# Side-chain changes in a minibinder against a streptococcal ASCH protein

The target was an ASCH protein from the Streptococcus anginosus group, possibly a single domain of a longer chain.

Target sequence: MNLIELSGKYPRAEVWAHPDEFPNLYDLTLRGVKQATSSWFEEYEKDKESLPKVGEVSIMLDRMENPSRALVMVTKEVLVRPFHQVTAEEAFLEGEGNRSLRDWQTIFGDYWRKTLPEEGLEF

Starting binder, 87 residues: NNGGKEVYIADIEIPLPPNPDIGRVARFLKYLEKELKAPKLVFTIQGDVVLVRMKALMSSAEDYAEQILRLAKESGFKIKVTVRKSQ

Predicted starting complex, target first:
Amino acid sequence: MNLIELSGKYPRAEVWAHPDEFPNLYDLTLRGVKQATSSWFEEYEKDKESLPKVGEVSIMLDRMENPSRALVMVTKEVLVRPFHQVTAEEAFLEGEGNRSLRDWQTIFGDYWRKTLPEEGLEF
Amino acid sequence: NNGGKEVYIADIEIPLPPNPDIGRVARFLKYLEKELKAPKLVFTIQGDVVLVRMKALMSSAEDYAEQILRLAKESGFKIKVTVRKSQ
């Protein structure tokens, strides 16, 4: 799979990867276990960036350092909700950990408590 | 407390030669991410140029641009960089 060919086909698609420290997330996505990703809404507002739109295409790499594989990602749904209102179904679709809501809250809560202050935001 | 630092967003343009080595570009972007602590960088490839967006906690726009340009020169890339303050 050639990134140049994909970018030619989808010239406005943003290219991105999960942190290289989490190499399993690409494979979870490839296997269909991971069908959703979560981001912190205030980051979009702070950076004056629009939310993803339904139908929007992006290209996800297996890793940033020496990438070898890529997936074409199509946004099918965009949901904005408070952290504590994420549902068990949504956590299951995120596909991380044991796929339960409780595990989702632990994984993402720990992540955002660490990372948001680095951007001048609060969890 | 950010110690007098604020979040800045850098927009970087990396010209590509014919038959470009995208792996080399990706390694350079990873190097920038690591050295400047700029997670979640994104890029697009538009013809013969890679357009990169990268944010980091820095003391000024000028300092951020200077660090990016220094790392690019060190890595053998000639780039264009502009920086704006995040909200």

The site combined a hydrophobic patch, formed by the target's Leu3, Val15, Leu61 and Met64, with many acidic side chains: Glu14, Asp20, Glu49 and Glu65 in loops, and Glu43, Asp47, Glu118 and Glu119 in helices. Every structure and binding outcome described here was computed, not measured.

Each variant was made from the working design, the best so far, and compared with it. All changes were in the binder.

## R53Q and K55I

Both residues lay on the binder's third strand. Arg53 formed salt bridges with the target's Glu14 and Glu49, and Lys55 with Asp47 and Glu119. Bearing R53Q and K55I, the binder was predicted to bind much less strongly, and the starting design was retained. No reliable pose emerged. Removing two positive charges that faced carboxylates was the likely cause, though their shares could not be separated.

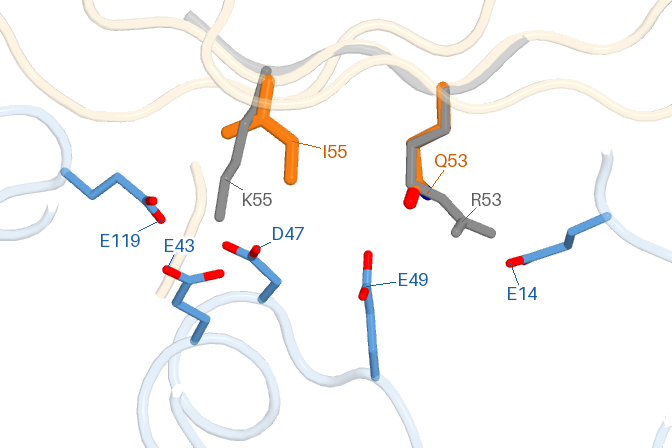
R53Q and K55I, overlaid on the earlier pose near the target's Glu14, Glu43, Asp47, Glu49 and Glu119, with old side chains gray, new ones orange and target residues blue. Each close-up shows one of several predicted models, with close polar atoms joined by dashes; the text follows the consensus of the predictions, so the two can differ.

## R27Y and F43W

Arg27, on the first helix, hydrogen-bonded to the target's Asn66. Phe43, on the second strand, lay against Leu3, Val15, Leu61 and Met64, and paired its backbone with Val15. Versus the working design, this variant was predicted to be by far the weaker binder. It could not be placed with confidence. The larger indole may have fitted the patch poorly, but the lost arginine could also have mattered.

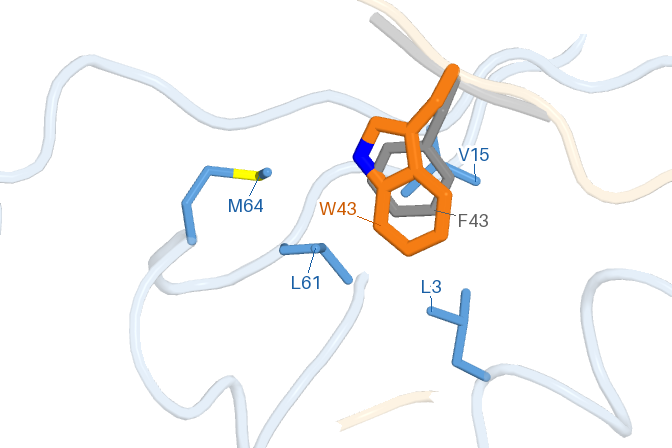
F43W beside the target's Leu3, Val15, Leu61 and Met64.

## R27Y and F43S

The same replacement of Arg27, next to the target's Asn66, came with a serine in place of Phe43 on the hydrophobic patch. The variant's modelled hold on the target was much looser, and its pose uncertain. Serine would leave most of the ring's space empty, although the shared R27Y kept this from being a clean test of size.

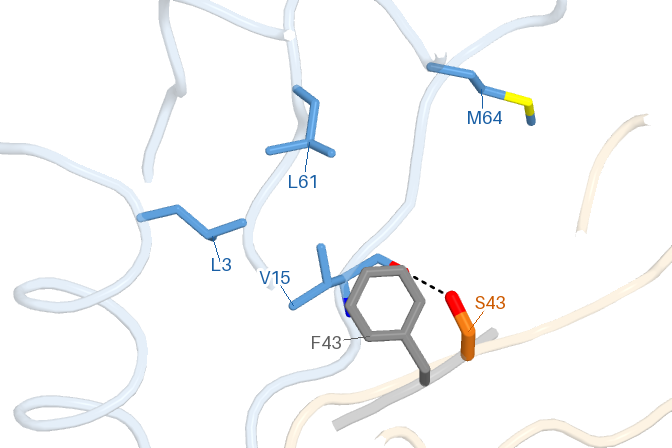
F43S with the target's Leu3, Val15, Leu61 and Met64.

## I9V and K55E

Ile9, on the first strand, rested against the target's Asp47, one of the salt-bridge partners of Lys55. There was reason to expect that I9V with K55E made binding far weaker. No dependable complex was obtained. Valine removed only one carbon, whereas glutamate would face Asp47 and Glu119 with their own charge, making repulsion the likelier explanation.

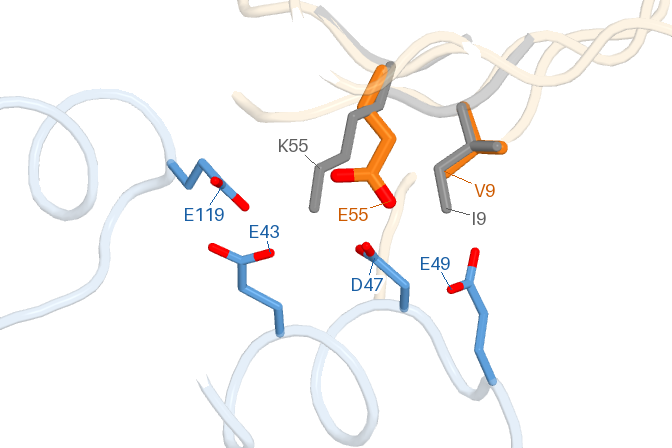
K55E and I9V, superposed on the earlier pose, with the target's Glu43, Asp47, Glu49 and Glu119.

## K40E and Q87H

Lys40, on the second strand, made a salt bridge with the target's Glu43. The terminal Gln87 touched Lys48 and hydrogen-bonded through its backbone to Lys46. With both changes, the binder was predicted to bind with about the same strength, and neither was adopted. Neither new residue kept a persistent target contact, and the binder sat in a different pose, so the result did not show that the old contacts were dispensable in the original one.

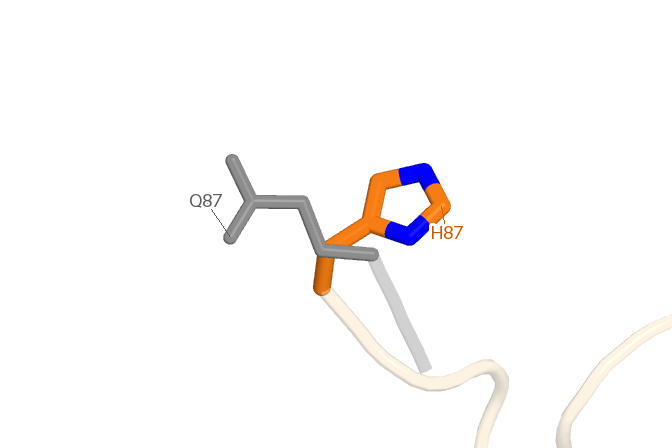
Q87H, with the old binder laid onto the new pose and no target residue near enough to draw.

## F43Y and K55N

This variant added a hydroxyl to the Phe43 ring on the target's hydrophobic patch and replaced Lys55, the partner of Asp47 and Glu119. It was predicted to be a much weaker binder than the working design, with no trustworthy pose. Burying a hydroxyl among nonpolar side chains is costly, and asparagine cannot form salt bridges; either could have accounted for the loss.

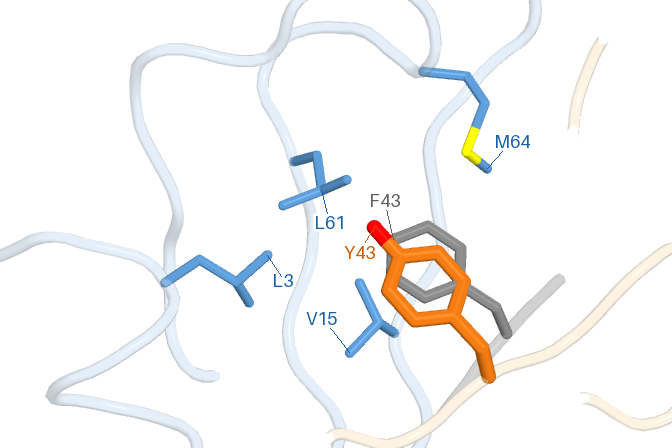
F43Y near the target's Leu3, Val15, Leu61 and Met64.

## I22H and R84Y

Ile22, on the first helix, lay against the target's Ile4, while Arg84, on the fourth strand, only grazed Asp47. Judged against the working design, the variant's predicted hold was far looser. Its placement was unresolved. Histidine plausibly made a poor partner for isoleucine, and tyrosine removed a positive charge near an acid.

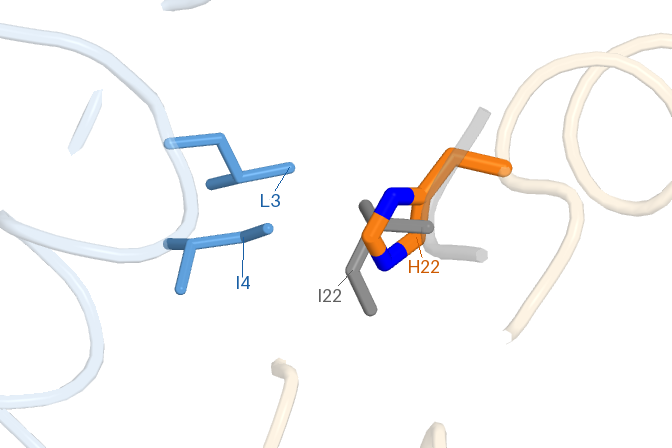
I22H next to the target's Leu3 and Ile4.

## T44I and E66R

Thr44, on the second strand, touched the target's Glu14; Glu66, on the second helix, had no lasting target contact. Together, T44I and E66R were expected to make binding neither stronger nor weaker, and the working design stood. Ile44 still touched Glu14, and Arg66 found no partner. Isoleucine is beta-branched like threonine and apparently filled the same role without a hydroxyl.

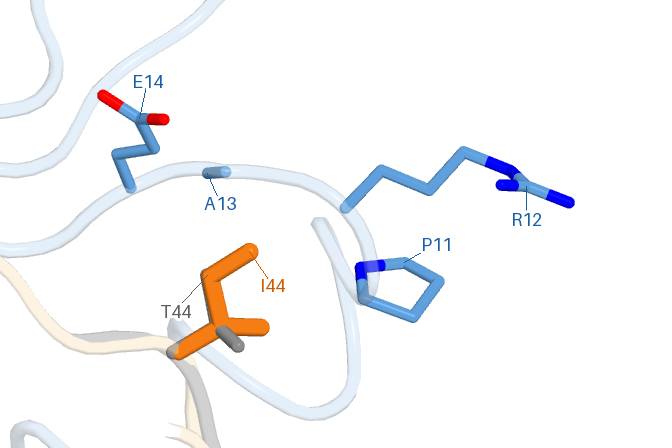
T44I alongside the target's Pro11, Arg12, Ala13 and Glu14.

## I45R and L57S

Ile45, on the second strand, nestled against the target's Leu3, Ile4 and Ser7. Leu57, on the third, just brushed Glu118. Carrying I45R and L57S, the binder was computed to bind much less strongly, and no convincing pose was found. A long, charged arginine would suit that largely nonpolar surface badly, though losing the leucine might also have disturbed the binder's fold.

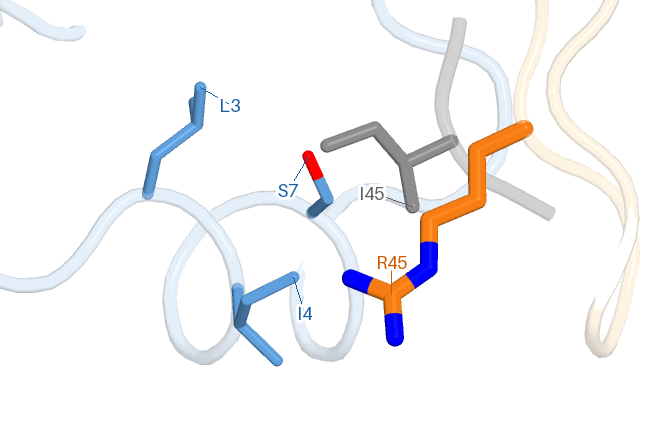
I45R, laid onto the earlier pose, with the target's Leu3, Ile4 and Ser7.

## I9N and L57M

These changes replaced Ile9, which contacted the target's Asp47, and Leu57, at the fringe of Glu118. The variant was predicted to be about as good a binder as the working design and was not carried forward. Asn9 had no consistent target contact, and Met57 only skimmed Glu118. Ile9 thus seemed to contribute little, which pointed further toward K55E as the problem in the earlier pairing with I9V.

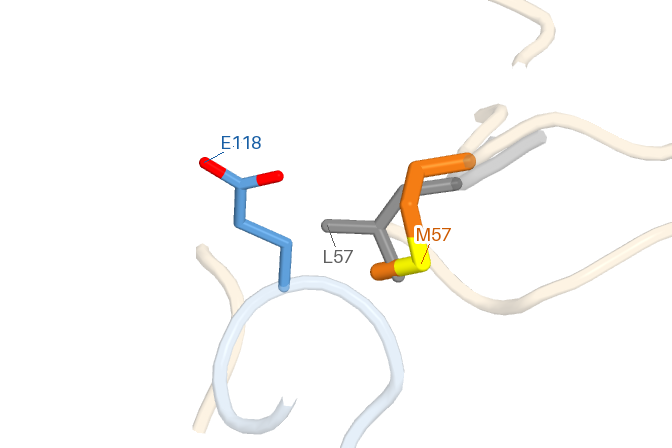
L57M with the target's Glu118.

## F43W and T44Y

Two strand neighbors were enlarged: Phe43, on the target's hydrophobic patch, and Thr44, against Glu14. The variant's computed hold was looser than the working design's, and its pose could not be pinned down. The added bulk may have hindered the close approach needed for backbone pairing with Val15.

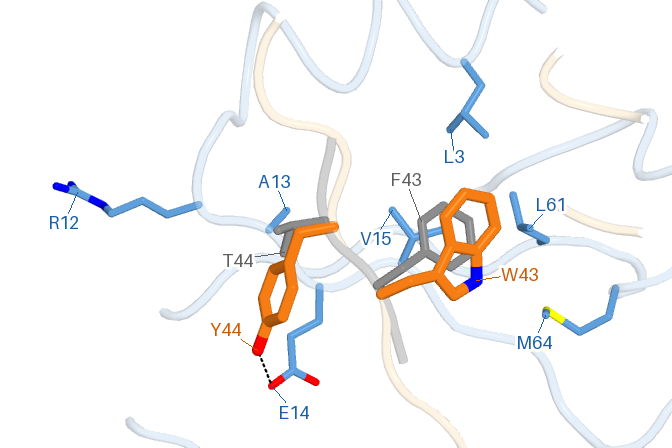
F43W and T44Y with the target's Leu3, Arg12, Ala13, Glu14, Val15, Leu61 and Met64.

## F43M and R84H

Methionine replaced Phe43 against the target's Leu3, Val15, Leu61 and Met64, and histidine replaced Arg84, which scarcely reached Asp47. There was reason to expect weaker binding from this pair. Again the pose was uncertain. Methionine is hydrophobic, but its flexible chain may have been a poor substitute for a flat ring; the part played by R84H was unknown.

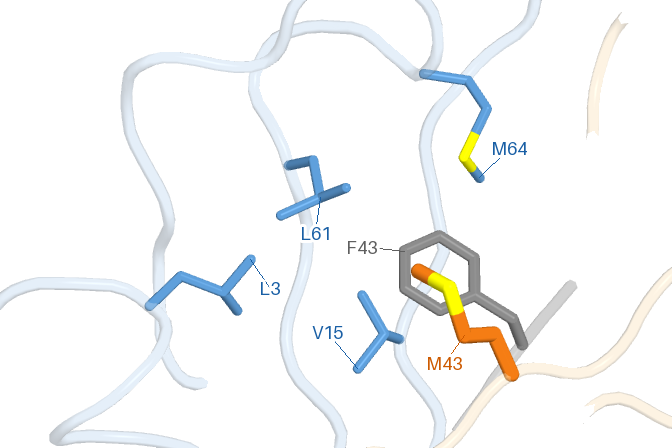
F43M among the target's Leu3, Val15, Leu61 and Met64.

## P39K and T44V

Pro39, on the second strand, had no regular contact with the target, and Thr44 touched Glu14. Bearing P39K and T44V, the binder was predicted to bind much more strongly, and this became the working design.

Lys39 formed a salt bridge with the target's Glu118 and lay against Glu119, while Val44 contacted Arg12 as well as Glu14. Elsewhere in the binder, Lys40 switched its salt bridge from Glu43 to Glu49, Ser86 gained a hydrogen bond to Lys46, and Arg27 stopped resting on Asn66. A new positive charge beside two glutamates was an attractive explanation, especially as isoleucine at 44 had brought no evident gain. Still, valine favors strands, and neither change was tested alone.

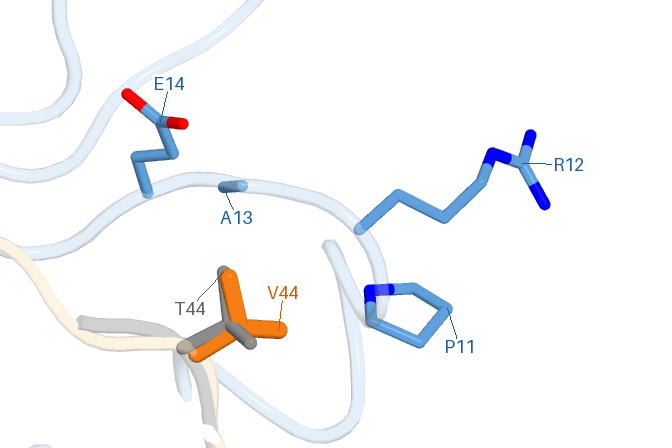
T44V beside the target's Pro11, Arg12, Ala13 and Glu14.

## V7I and R84W

Val7, on the first strand, touched the target's Glu119, and Arg84 now hydrogen-bonded to the backbone of Asp47. Versus the new working design, the variant was predicted to be much the weaker binder. It had no well-defined pose. Tryptophan probably could not reproduce the arginine's hydrogen bond, and isoleucine may have crowded Glu119.

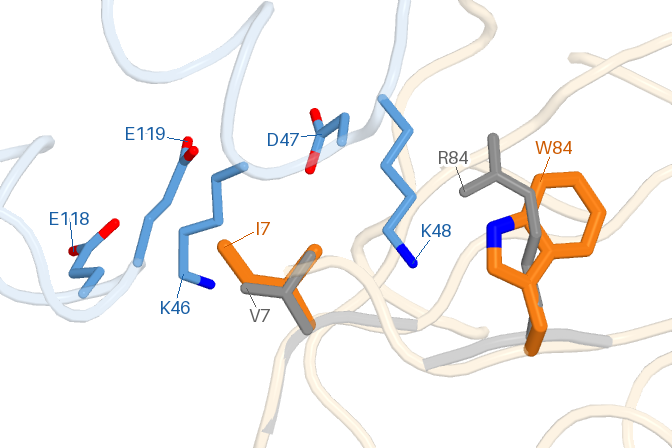
V7I and R84W, overlaid on the earlier pose, with the target's Lys46, Asp47, Lys48, Glu118 and Glu119.

## F43M and R84Q

Phe43 still covered the target's hydrophobic patch, and Arg84 reached the Asp47 backbone. With F43M and R84Q, the modelled hold was far looser. Met43 kept the backbone pairing and contact with Val15 but lost Leu3, Leu61 and Met64, and Gln84 had no stable partner.

The binder shifted. Its Pro20, Ala26 and Arg27 picked up the target's Ile4, Met64 and Glu65, respectively, but Val7 left Glu119, Ile9 left Asp47, and Lys30 lost its salt bridge to Asp20. This suggested that the ring, perhaps helped by Arg84, set the position of the whole interface.

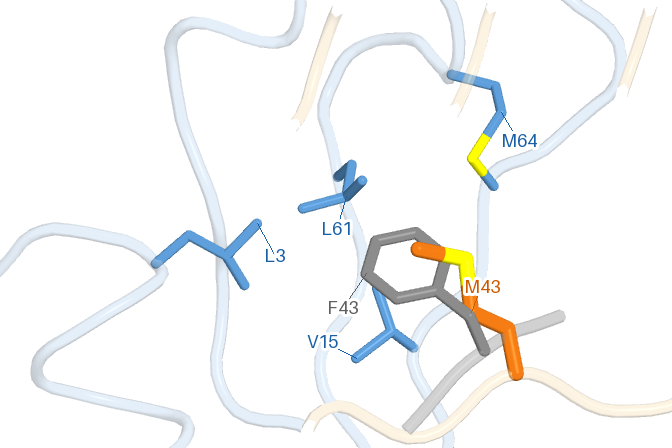
F43M with the target's Leu3, Val15, Leu61 and Met64.

## V42I and I45A

On the second strand, Val42 touched the target's Glu14, and Ile45 lay against Leu3 and Ser7. Together these changes were expected to make binding much weaker. The model gave no secure placement. Alanine would leave a gap against the target's helix, although the extra carbon at 42 could have contributed.

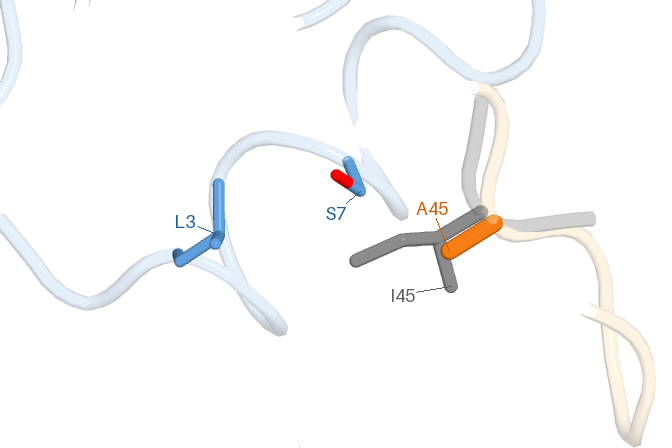
I45A, superposed on the earlier pose, with the target's Leu3 and Ser7.

## N2K and I45M

Asn2, in the N-terminal loop, touched the target's Glu118, and Ile45 contacted Leu3 and Ser7. With N2K and I45M, the binder was predicted to bind less strongly. Lys2 made no sustained contact, Met45 kept both partners, and the binder's Ser86 lost a hydrogen bond to Lys46. The loss may have come from the terminus or from methionine fitting less snugly than the branched isoleucine.

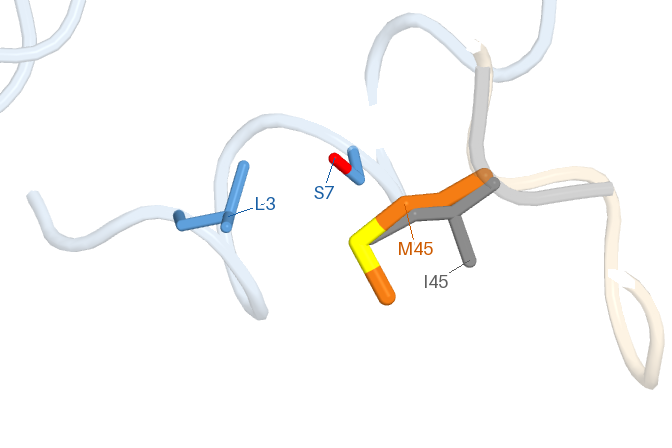
I45M against the target's Leu3 and Ser7.

## M54L and S59P

Neither Met54, on the third strand, nor Ser59, in a loop, was in steady touch with the target. Versus the working design, this variant was predicted to be the stronger binder, and it took over as the working design.

Leu54 and Pro59 also stayed clear of the target, but the binder's Arg27 gained contact with Glu65, Leu41 with Met64, and Arg53 with Glu49. The effect was presumably indirect: leucine may have altered internal packing, or proline stiffened the loop.

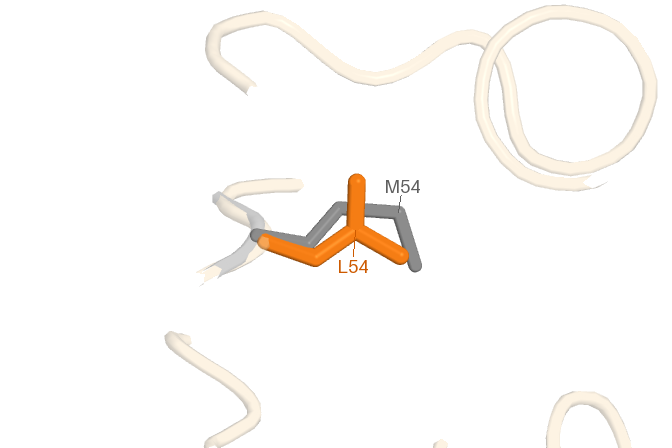
M54L, with no target residue close enough to be drawn.

## N2K and R70A

Asn2 now both touched the target's Glu118 and hydrogen-bonded to its backbone. Arg70, on the second helix, had no enduring target contact. Judged against the working design, the variant's predicted hold was looser, so it was set aside. Lys2 touched Glu118 without the hydrogen bond or a salt bridge, Ala70 made no contact, and the binder's Lys39 no longer rested on Glu119. Both variants containing N2K fell back, hinting that asparagine suited this spot better, though R70A also removed a positive charge.

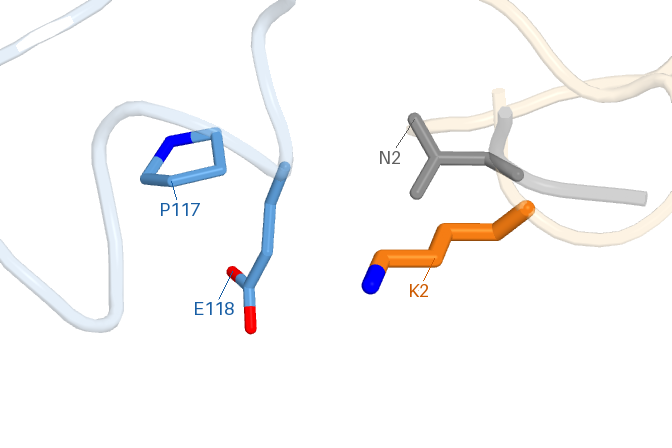
N2K near the target's Pro117 and Glu118.

## The final design

The best design carried P39K, T44V, M54L and S59P. It was predicted to bind far more strongly than the start, with a confidently modelled interface.

Final sequence: NNGGKEVYIADIEIPLPPNPDIGRVARFLKYLEKELKAKKLVFVIQGDVVLVRLKALMPSAEDYAEQILRLAKESGFKIKVTVRKSQ

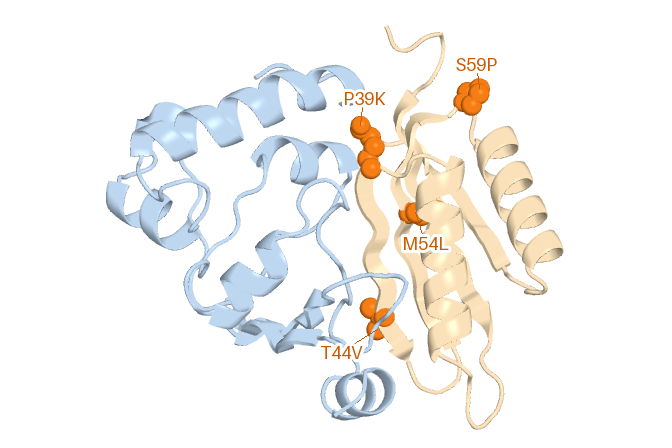
The final complex, with the target pale blue, the binder pale orange and the side chains that differ from the start as orange spheres.

## What this target wants from a binder

Since the changes always came in pairs, preferences at single positions remained inferences. The predictions favored an interface built around the binder's second strand, with phenylalanine at 43 covering the target's Leu3, Val15, Leu61 and Met64 and pairing its backbone with Val15. Beside it, they favored isoleucine at 45, against Leu3 and Ser7, and a compact, beta-branched residue at 44, with valine in the best design. Isoleucine at 22 supplied a further nonpolar contact with Ile4.

Around this center, the models favored positive side chains able to reach the target's carboxylates: Lys55 for Glu43, Asp47 and Glu119, Arg53 for Glu14 and Glu49, and Lys39 for Glu118. The binder's Lys30 and Lys40 added salt bridges, and Asn2 and Arg84 hydrogen-bonded to the target's backbone. Leu54 and Pro59 were favored as a pair despite lying off the interface.

The predictions argued against replacing Phe43 or Ile45, neutralizing or reversing Lys55, or giving up Arg84, since every variant that did so fared worse. Nor did they reward positive charge everywhere: it appeared useful where it formed a salt bridge, and brought no evident gain at positions 2, 45 or 66.